# Substitutions in a nanobody designed against SdhE

Target, the FAD assembly factor SdhE from Pseudomonadota: MSESRPAVDDAEGAGGNFPDDAGNLQSARIAWRCRRGLLELDLWLGGFWAAQRATLRSRETAAFVRLLALSDMEILDRLHGRSAPDDADVDALIQRLKNFREAK

Starting nanobody: EVQLLESGGGEVQPGGSLRLSCAASGFTVSNNMMSWYRQAPGKQREWVSTISPDGSTYYAESVKGRFTISRDNAKNTLYLQMSSLRAEDTAVYYCAKEDPNSDDTGDEAIAYWGQGTLVTVKP

A model of the two together, with the target as the first chain:
């Protein structure tokens, strides 16, 4: 009964520590994808991942990966409130990113 | 244009060593997640090792302790030092560059593959 497959959003996200290299590689991959070559995005996305990666659940981490797959201009538009909502999980993550930046 | 050119494969006795090289052009090796994969006859291609831009290294359990991934940033070249080679290490070895814009975190996120270099460990 306790061995049923958990839903994806209940699992610890890729930001945790894992006993094998394959698991830890995924966290490193996401950190790398935060590096855009634009200073504003590098500091915002990279800083957020470094500070908060261990607190993200699997569903939140998946949303972050989807956000990172967008172009730099699309990411900036969402972060600066210049786009319409269309993905509830990504929109919630955008709010976490905004809160992270303002707390600095 | 992105290009990856592997070299250094060959025949070796069990317990022997080889160093594979992957000369890269069209991008900077040290700014990218760079990997080695291998494919043995009749098997699926499998992940071997990855080096991240910050220099952290990651290994499949089957090669950990025997293989070392490294890079030379001045030569824009990726390396795989293989030691204590075994028959099951016989495979074509591929250099791989990950796509930073993939919406996938798995090995299907590889943007570019080299042509491969054959390593044969004699029985």
């Amino acid at each position: 009964m306790s061995e049923s497959r958990p839903a994806v959003d209940d699992a610890e996200g890729a930001g945790g520590n894992f006993p094998d290299d394959a698991g830890n590689l995924q966290s490193a991959r996401i950190a790398w994808r935060c590096r855009r070559g634009l200073l504003e995005l590098d500091l915002w996305l990279g800083g957020f991942w470094a500070a908060q990666r261990a607190t993200l659940r699997s569903r939140e981490t998946a949303a972050f990966v989807r956000l990172l797959a967008l172009s730099d201009m699309e990411i900036l538009d969402r972060l600066h409130g210049r786009s319409a909502p269309d993905d509830a999980d990504v929109d919630a993550l955008i709010q976490r990113l905004k809160n992270f930046r303002e707390a600095k | 244009e992105v290009q990856l050119l592997e070299s250094g494969g060959g025949e070796v006795q069990p317990g022997g060593s080889l160093r594979l090289s992957c000369a890269a052009s069209g991008f900077t090796v040290s700014n990218n997640m760079m990997s080695w994969y291998r494919q043995a006859p009749g098997k699926q291609r499998e992940w071997v090792s990855t080096i991240s831009p910050d220099g952290s290294t990651y290994y499949a359990e089957s090669v950990k302790g025997r293989f070392t991934i490294s890079r030379d940033n001045a030569k824009n070249t990726l390396y795989l030092q293989m030691s204590s080679l075994r028959a099951e290490d016989t495979a074509v070895y591929y250099c791989a560059k990950e796509d930073p814009n993939s919406d996938d975190t798995g090995d299907e996120a590889i943007a570019y593959w080299g042509q491969g270099t054959l390593v044969t460990v004699k029985p």

The site was a largely helical stretch of SdhE from Asp21 to Arg33. The nanobody's CDR2 loop and framework covered the Asp21 and Leu25 end, CDR1 lay against Ala28, Arg29 and Trp32, and CDR3 reached Arg29, Trp32 and Arg33. Residues were numbered sequentially along each chain, not by an antibody scheme. All structures and binding changes were computed, and none was measured at the bench.

## Step 1: Thr105Val

Thr105, in CDR3, rested against target Arg29. Modeling suggested that, upon Thr105Val, the binder retained its affinity, and the starting sequence remained the working design. Valine touched target Gln26, Arg29 and Val65 and made a backbone hydrogen bond to Arg29, but these wider contacts brought no clear benefit.

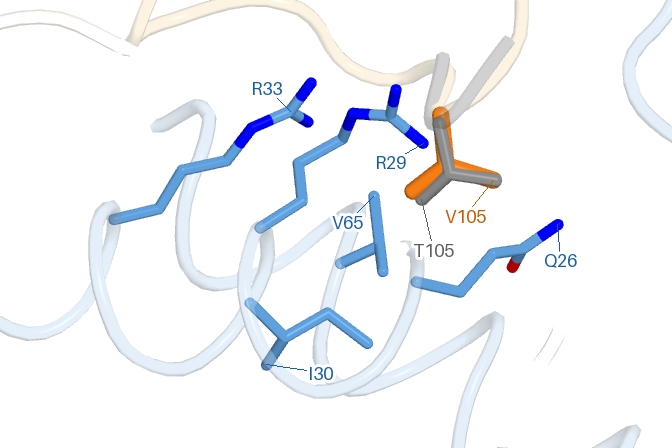
Thr105Val near target Gln26, Arg29 and Val65, with the old side chain gray, the new one orange and target residues blue. The close-ups each come from a single predicted structure, whose polar contacts are dashed; the discussion ignores those that don't recur across predictions.

## Step 2: Glu98Val

Glu98, in CDR3, formed a salt bridge with target Arg29 and lay against both it and Trp32. Versus the working design, the Glu98Val variant was predicted to be by far the weaker binder. It could not be placed reliably on the target, plausibly because valine left Arg29 without its countercharge.

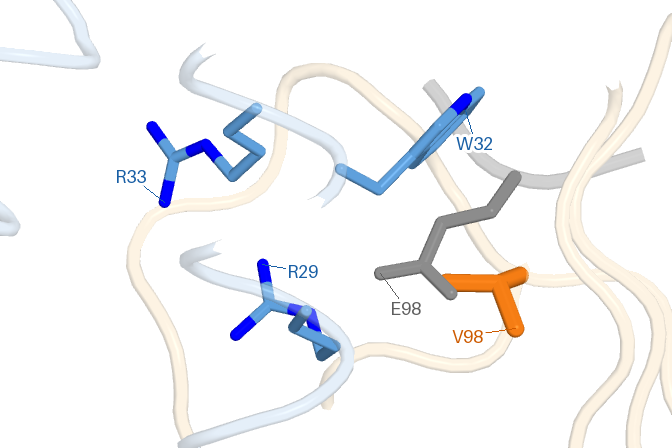
Glu98Val with target Arg29, Trp32 and Arg33.

## Step 3: Met33Phe

Met33, in CDR1, contacted target Ala28, Arg29 and Trp32. Predicted binding by the Met33Phe variant surpassed that of the working design, and the substitution was carried forward.

Phenylalanine kept those partners and also reached target Leu25. The binder shifted, separating its Asn32 and Pro100 from target Trp32 and its Tyr58 from target Ala28. The broad, rigid ring may have covered the nonpolar helix face well enough to outweigh these losses.

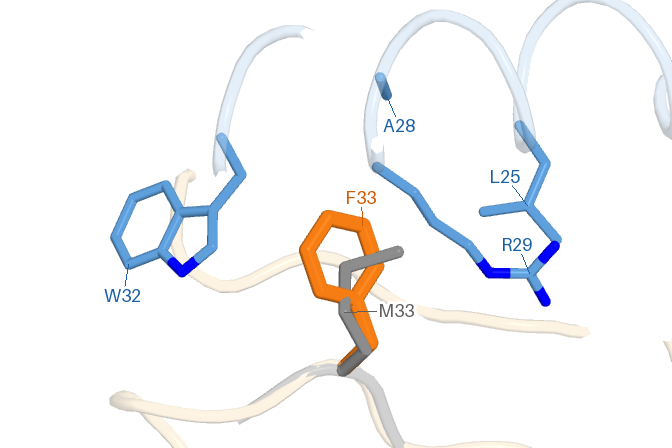
Met33Phe with target Leu25, Ala28, Arg29 and Trp32, the old binder overlaid on the new pose.

## Step 4: Tyr58Asn, Tyr59Val and Gly106Arg

In CDR2, Tyr58 lay across target Asp21, Asn24 and Leu25, and Tyr59 made a backbone hydrogen bond to Asp21. Gly106, in CDR3, had no consistent partner. Following the three substitutions, computed affinity fell far below that of the working design. No dependable binding arrangement emerged. Loss of the Tyr58 ring was one possible cause, but the effects could not be separated.

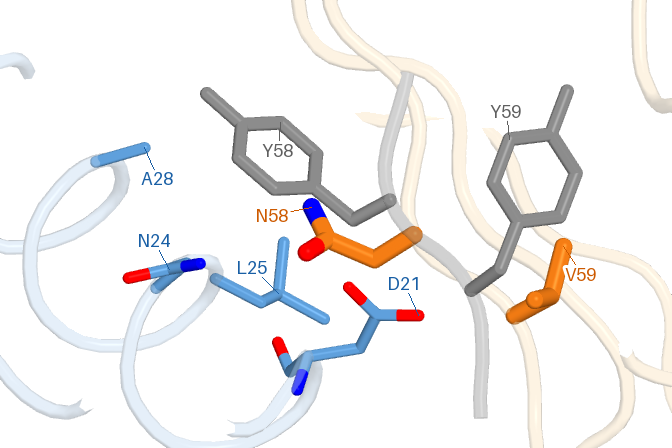
Tyr58Asn and Tyr59Val with target Asp21, Asn24, Leu25 and Ala28.

## Step 5: Pro53Phe

Pro53, in CDR2, sat against target Trp32. Modeling suggested that the binder lost affinity upon Pro53Phe. In a shifted pose, phenylalanine touched target Trp32 and Arg35, and binder Pro100 returned to Trp32. These contacts did not explain the loss, although proline's small size or its restraint of the loop may have mattered.

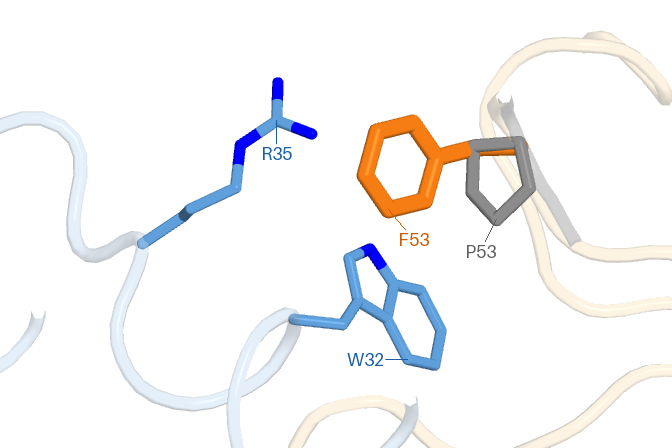
Pro53Phe with target Trp32 and Arg35, the old binder overlaid on the new pose.

## Step 6: Thr105Leu

With Phe33 in the binder, Thr105 of CDR3 only grazed target Gln26. Versus the working design, the Thr105Leu variant was predicted to be the stronger binder, and it took over that role.

Leucine settled among target Gln26, Arg29, Ile30 and Val65. As the pose adjusted, binder Trp47 met target Glu3, while target Arg33 gained a salt bridge from Glu98 and a backbone hydrogen bond from Asp104. Leucine's length probably let it fill this largely nonpolar patch as far as Ile30, which valine had not engaged, though valine had been tested before Met33Phe.

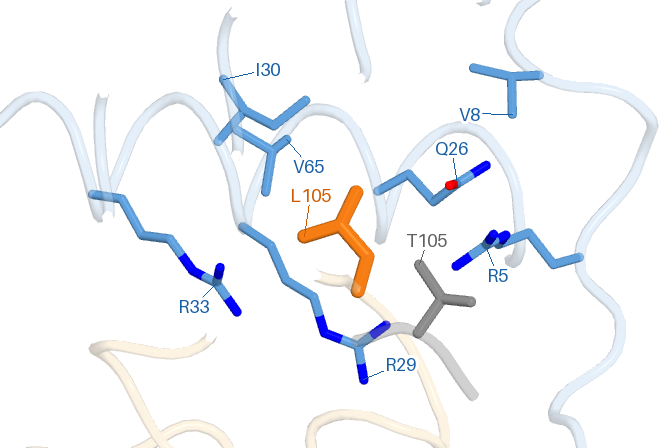
Thr105Leu with target Gln26, Arg29, Ile30, Arg33 and Val65.

## Step 7: Tyr58Arg

Tyr58 of CDR2 still covered target Asp21, Asn24 and Leu25. Following Tyr58Arg, predicted affinity decreased sharply relative to the working design. The binder's placement became uncertain. Arginine could in principle have paired with Asp21, so the result suggested that tyrosine's flat ring was worth more here than a complementary charge.

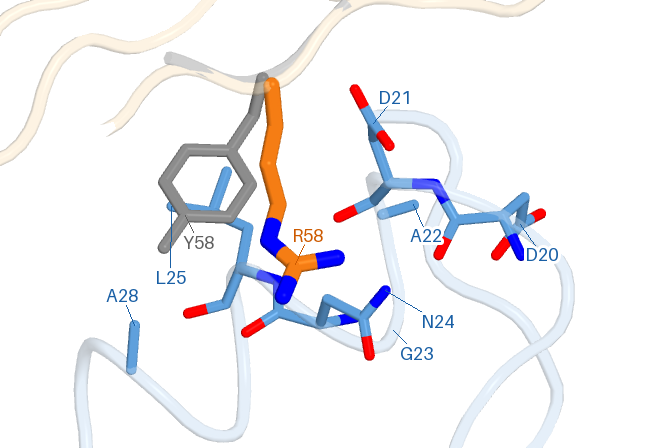
Tyr58Arg with target Asp21, Asn24 and Leu25, the variant overlaid on the earlier design's pose.

## Step 8: Thr57Arg

Thr57, in CDR2, made only glancing contact with target Asp21. Modeled binding by the Thr57Arg variant resembled that of the working design, which stayed unchanged. Arginine likewise just brushed Asp21 and formed no salt bridge, while binder Trp47 lost touch with target Glu3. The position seemed too peripheral for the added charge to count.

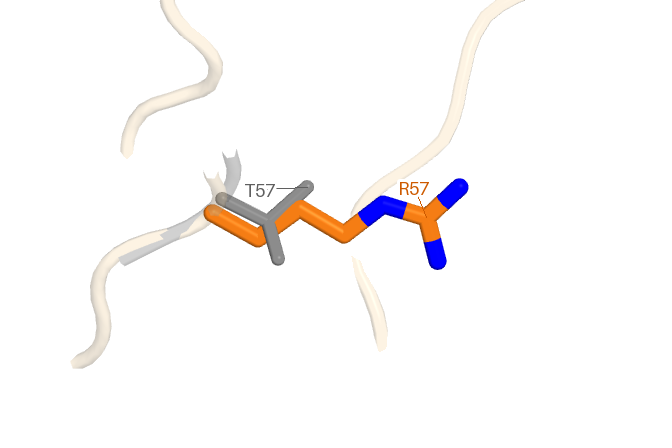
Thr57Arg, with no target residue near enough to be drawn.

## Step 9: Tyr58His, Glu98Gln and Gly106Val

Binder Tyr58 contacted target Asp21, Asn24 and Leu25. In CDR3, Glu98 formed salt bridges with target Arg29 and Arg33, and Gly106 skimmed target Glu3 and Arg29. Modeling suggested a large loss of affinity upon the combined substitutions.

His58 no longer reached Asp21, Gln98 hydrogen-bonded to Arg29 without either salt bridge, and Val106 grazed target Gln26. The binder moved, parting its Asp103 from target Arg66 and breaking the bond from its Asp104 to Arg33. Both the lost charge and the smaller ring could have contributed.

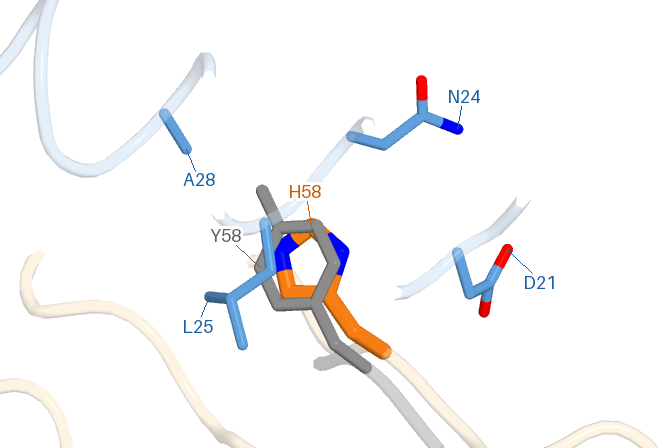
Tyr58His with target Asp21, Asn24, Leu25 and Ala28.

## Step 10: Asp104Ser, Asp107Val and Glu108Asp

All three positions lay in CDR3. Asp104 made a backbone hydrogen bond to target Arg33, Asp107 touched target Ser2, and Glu108 had no lasting contact. Versus the working design, the triple variant was predicted to bind more strongly, and all three substitutions were kept.

Ser104 preserved the backbone bond, Val107 brushed target Asp9, and Asp108 remained unengaged. The pose shifted, removing the contact of binder Trp47 with target Glu3 and the bridge from binder Glu98 to Arg33. The contacts offered no clear reason for the gain, and no single substitution could be credited.

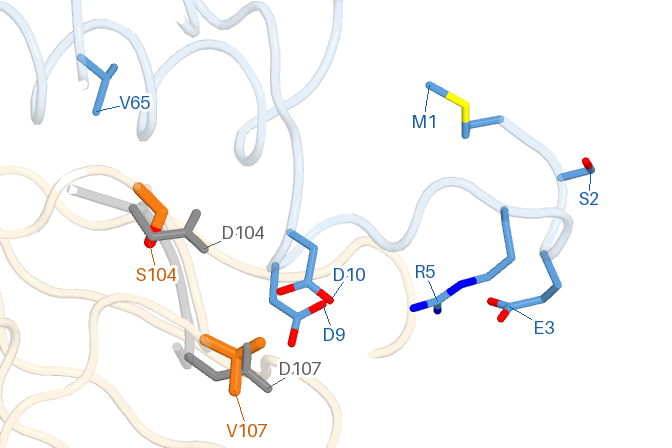
Asp107Val and Asp104Ser with target residues including Ser2, Glu3, Asp9 and Val65.

## Step 11: Tyr59Phe

Tyr59, in CDR2, held target Asp21 through a backbone hydrogen bond. Following Tyr59Phe, computed affinity was maintained, and the working design kept its tyrosine. Phenylalanine made the same bond, as expected for an interaction that did not use the side-chain hydroxyl.

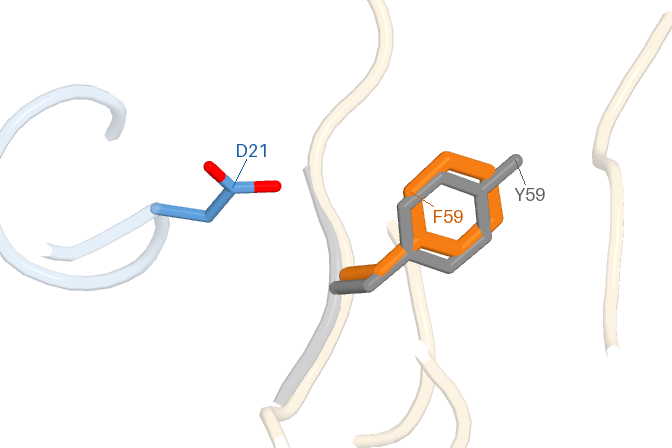
Tyr59Phe with target Asp21.

## Step 12: Phe33Met, Tyr58Met and Asp103Ser

Binder Phe33 spanned target Leu25, Ala28, Arg29 and Trp32, binder Tyr58 met target Asp21, Asn24 and Leu25, and Asp103 of CDR3 leaned on target Arg66. Predicted binding by the triple variant trailed far behind that of the working design.

Met33 lost Leu25, Met58 traded Asn24 for Ala28, and Ser103 only skirted target Val65, Arg66 and Ala69. Binder Pro100 also lost a backbone hydrogen bond to target Arg33. New contacts, including a hydrogen bond from binder Tyr37 to Arg29, apparently did not compensate. Removing both rings around Leu25 was a plausible cause, consistent with steps 3 and 7, but Asp103Ser may have shared in it.

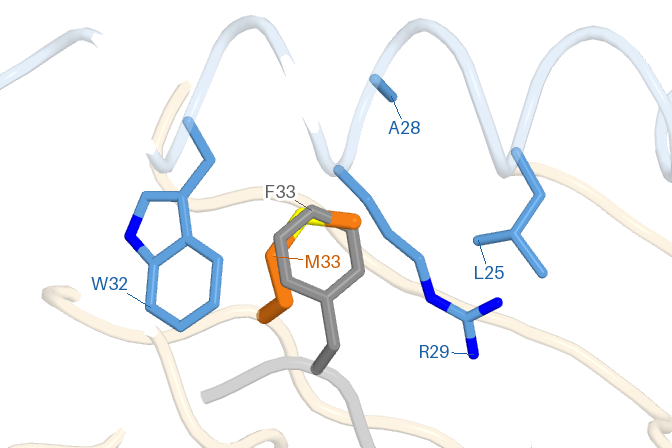
Phe33Met with target Leu25, Ala28, Arg29 and Trp32.

## Step 13: Glu98Asp

Glu98 of CDR3 lay along target Arg29 and paired with its charge. Modeling suggested that the binder retained its affinity upon Glu98Asp, and the working design was left as it was. The shorter aspartate gave up the packing but kept the salt bridge, which pointed to charge as this position's main contribution.

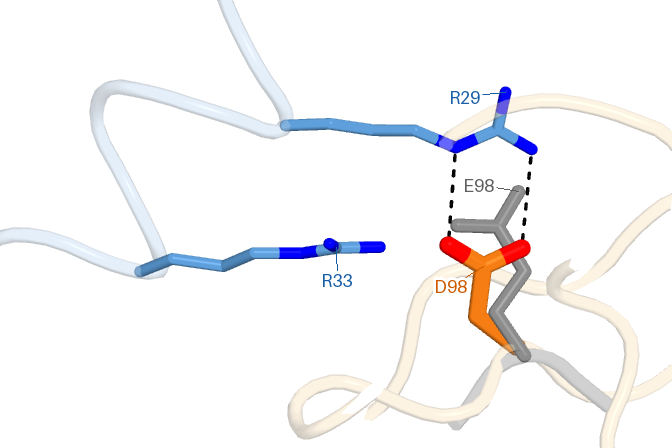
Glu98Asp with target Arg29 and Arg33.

## Step 14: Asp103Leu, Leu105Pro and Asp108Glu

Within CDR3, Asp103 touched target Arg66, Leu105 sat among target Gln26, Arg29, Ile30 and Val65, and Asp108 had no regular partner. Versus the working design, this variant was predicted to be the weaker binder.

In an altered pose, neither Pro105 nor Glu108 engaged the target steadily. Leu103 took over much of the vacated patch, contacting target Arg29, Ile30, Arg33, Val65 and Leu68, with a backbone hydrogen bond to Gln26. However, binder Ser102 and Ser104 lost their backbone bonds to Arg33. Filling the patch from another position may have cost the loop its favorable shape.

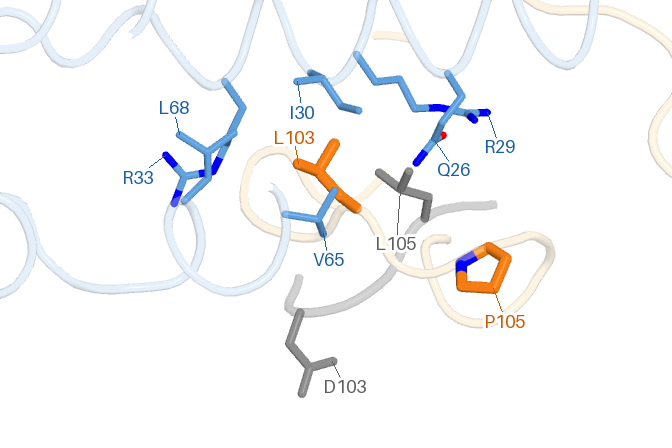
Asp103Leu and Leu105Pro with target Gln26, Ile30, Arg33 and Val65, the old binder overlaid on the new pose.

## Step 15: Phe33Ile

Phe33 of CDR1 covered target Leu25, Ala28, Arg29 and Trp32. Computed binding by the Phe33Ile variant trailed that of the working design. Isoleucine reached only Arg29 and Trp32. The binder shifted and gained contacts elsewhere, including a salt bridge from its Glu98 to target Arg33, but its Pro100 lost the bond to that arginine. Hydrophobicity alone seemed insufficient without the ring's reach.

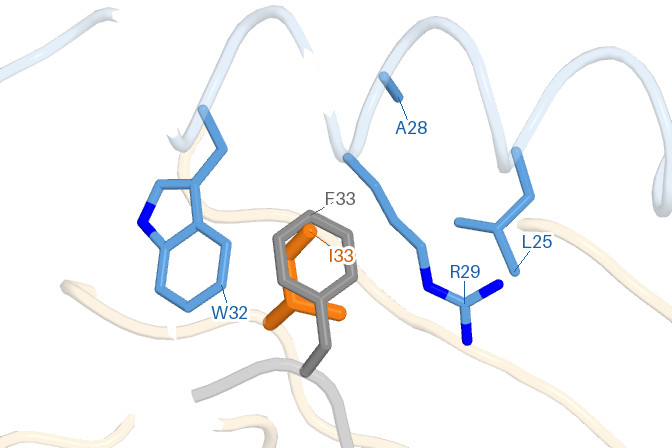
Phe33Ile with target Leu25, Ala28, Arg29 and Trp32.

## Step 16: Thr50Phe

Thr50, in CDR2, abutted target Leu25. Following Thr50Phe, predicted affinity decreased greatly, with the working design as reference. Modeling gave no trustworthy complex. Binder Phe33, Trp47 and Tyr58 already surrounded Leu25, so there was probably no room for another ring.

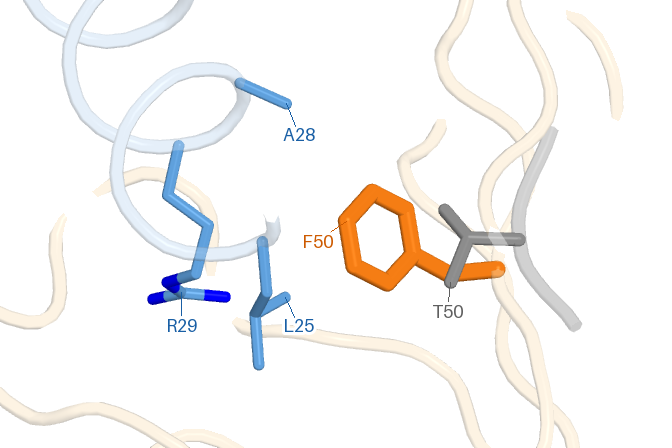
Thr50Phe with target Leu25, Ala28 and Arg29.

## Step 17: Glu98Gly

Glu98 of CDR3 supplied both packing and a salt bridge to target Arg29. Modeling suggested that, upon Glu98Gly, the binder lost much of its affinity. Glycine scarcely reached Arg29. In the shifted pose, binder Pro100 and Ser102 lost their backbone bonds to target Arg33, and binder Asp103 moved from target Arg66 to Gln26, Ile30 and Val65. The salt bridge may therefore also have held CDR3 in position.

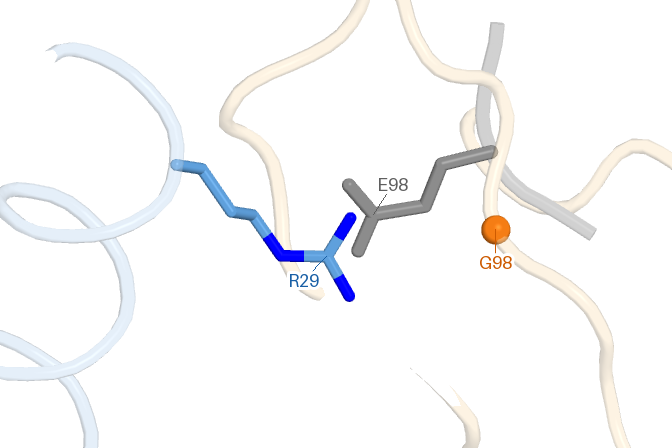
Glu98Gly with target Arg29.

## The final design

The best design overall came from step 10: EVQLLESGGGEVQPGGSLRLSCAASGFTVSNNFMSWYRQAPGKQREWVSTISPDGSTYYAESVKGRFTISRDNAKNTLYLQMSSLRAEDTAVYYCAKEDPNSDSLGVDAIAYWGQGTLVTVKP

It carried Met33Phe, Asp104Ser, Thr105Leu, Asp107Val and Glu108Asp. Its predicted binding was far better than that of the start, although its interface was modeled with only moderate confidence.

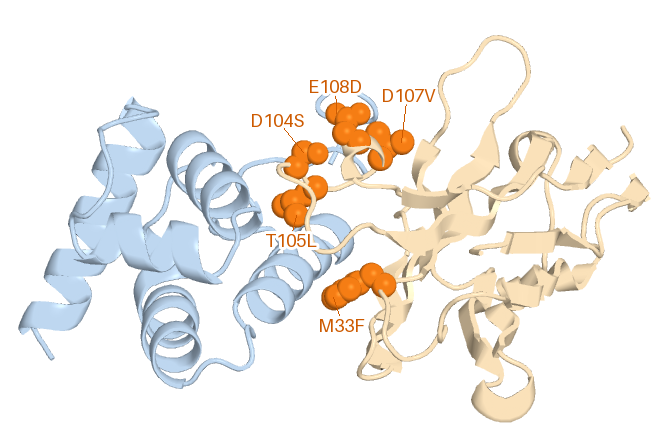
The whole final complex, with the target pale blue, the binder pale orange and side chains that differ from the start as orange spheres.

## What SdhE wants from a binder

The predictions favored aromatic cover for the target's helical face, with phenylalanine at binder position 33 spanning target Leu25 to Trp32 and tyrosine at 58 over target Asp21, Asn24 and Leu25. Binder Trp47 and a compact Thr50 completed the enclosure of Leu25, while binder Lys64 and the backbone at 59 held Asp21.

In CDR3, they favored an acidic residue at 98, either glutamate or aspartate, opposite target Arg29, and leucine at 105 against target Ile30 and Val65. The preferred loop shape allowed backbone hydrogen bonds from positions 100, 102 and 104 to target Arg33.

Arginine at binder position 57 and phenylalanine at 59 were tolerated without benefit. The predictions argued against removing the charge at 98, giving up phenylalanine at 33 or tyrosine at 58, and placing a bulky ring at 50 or 53.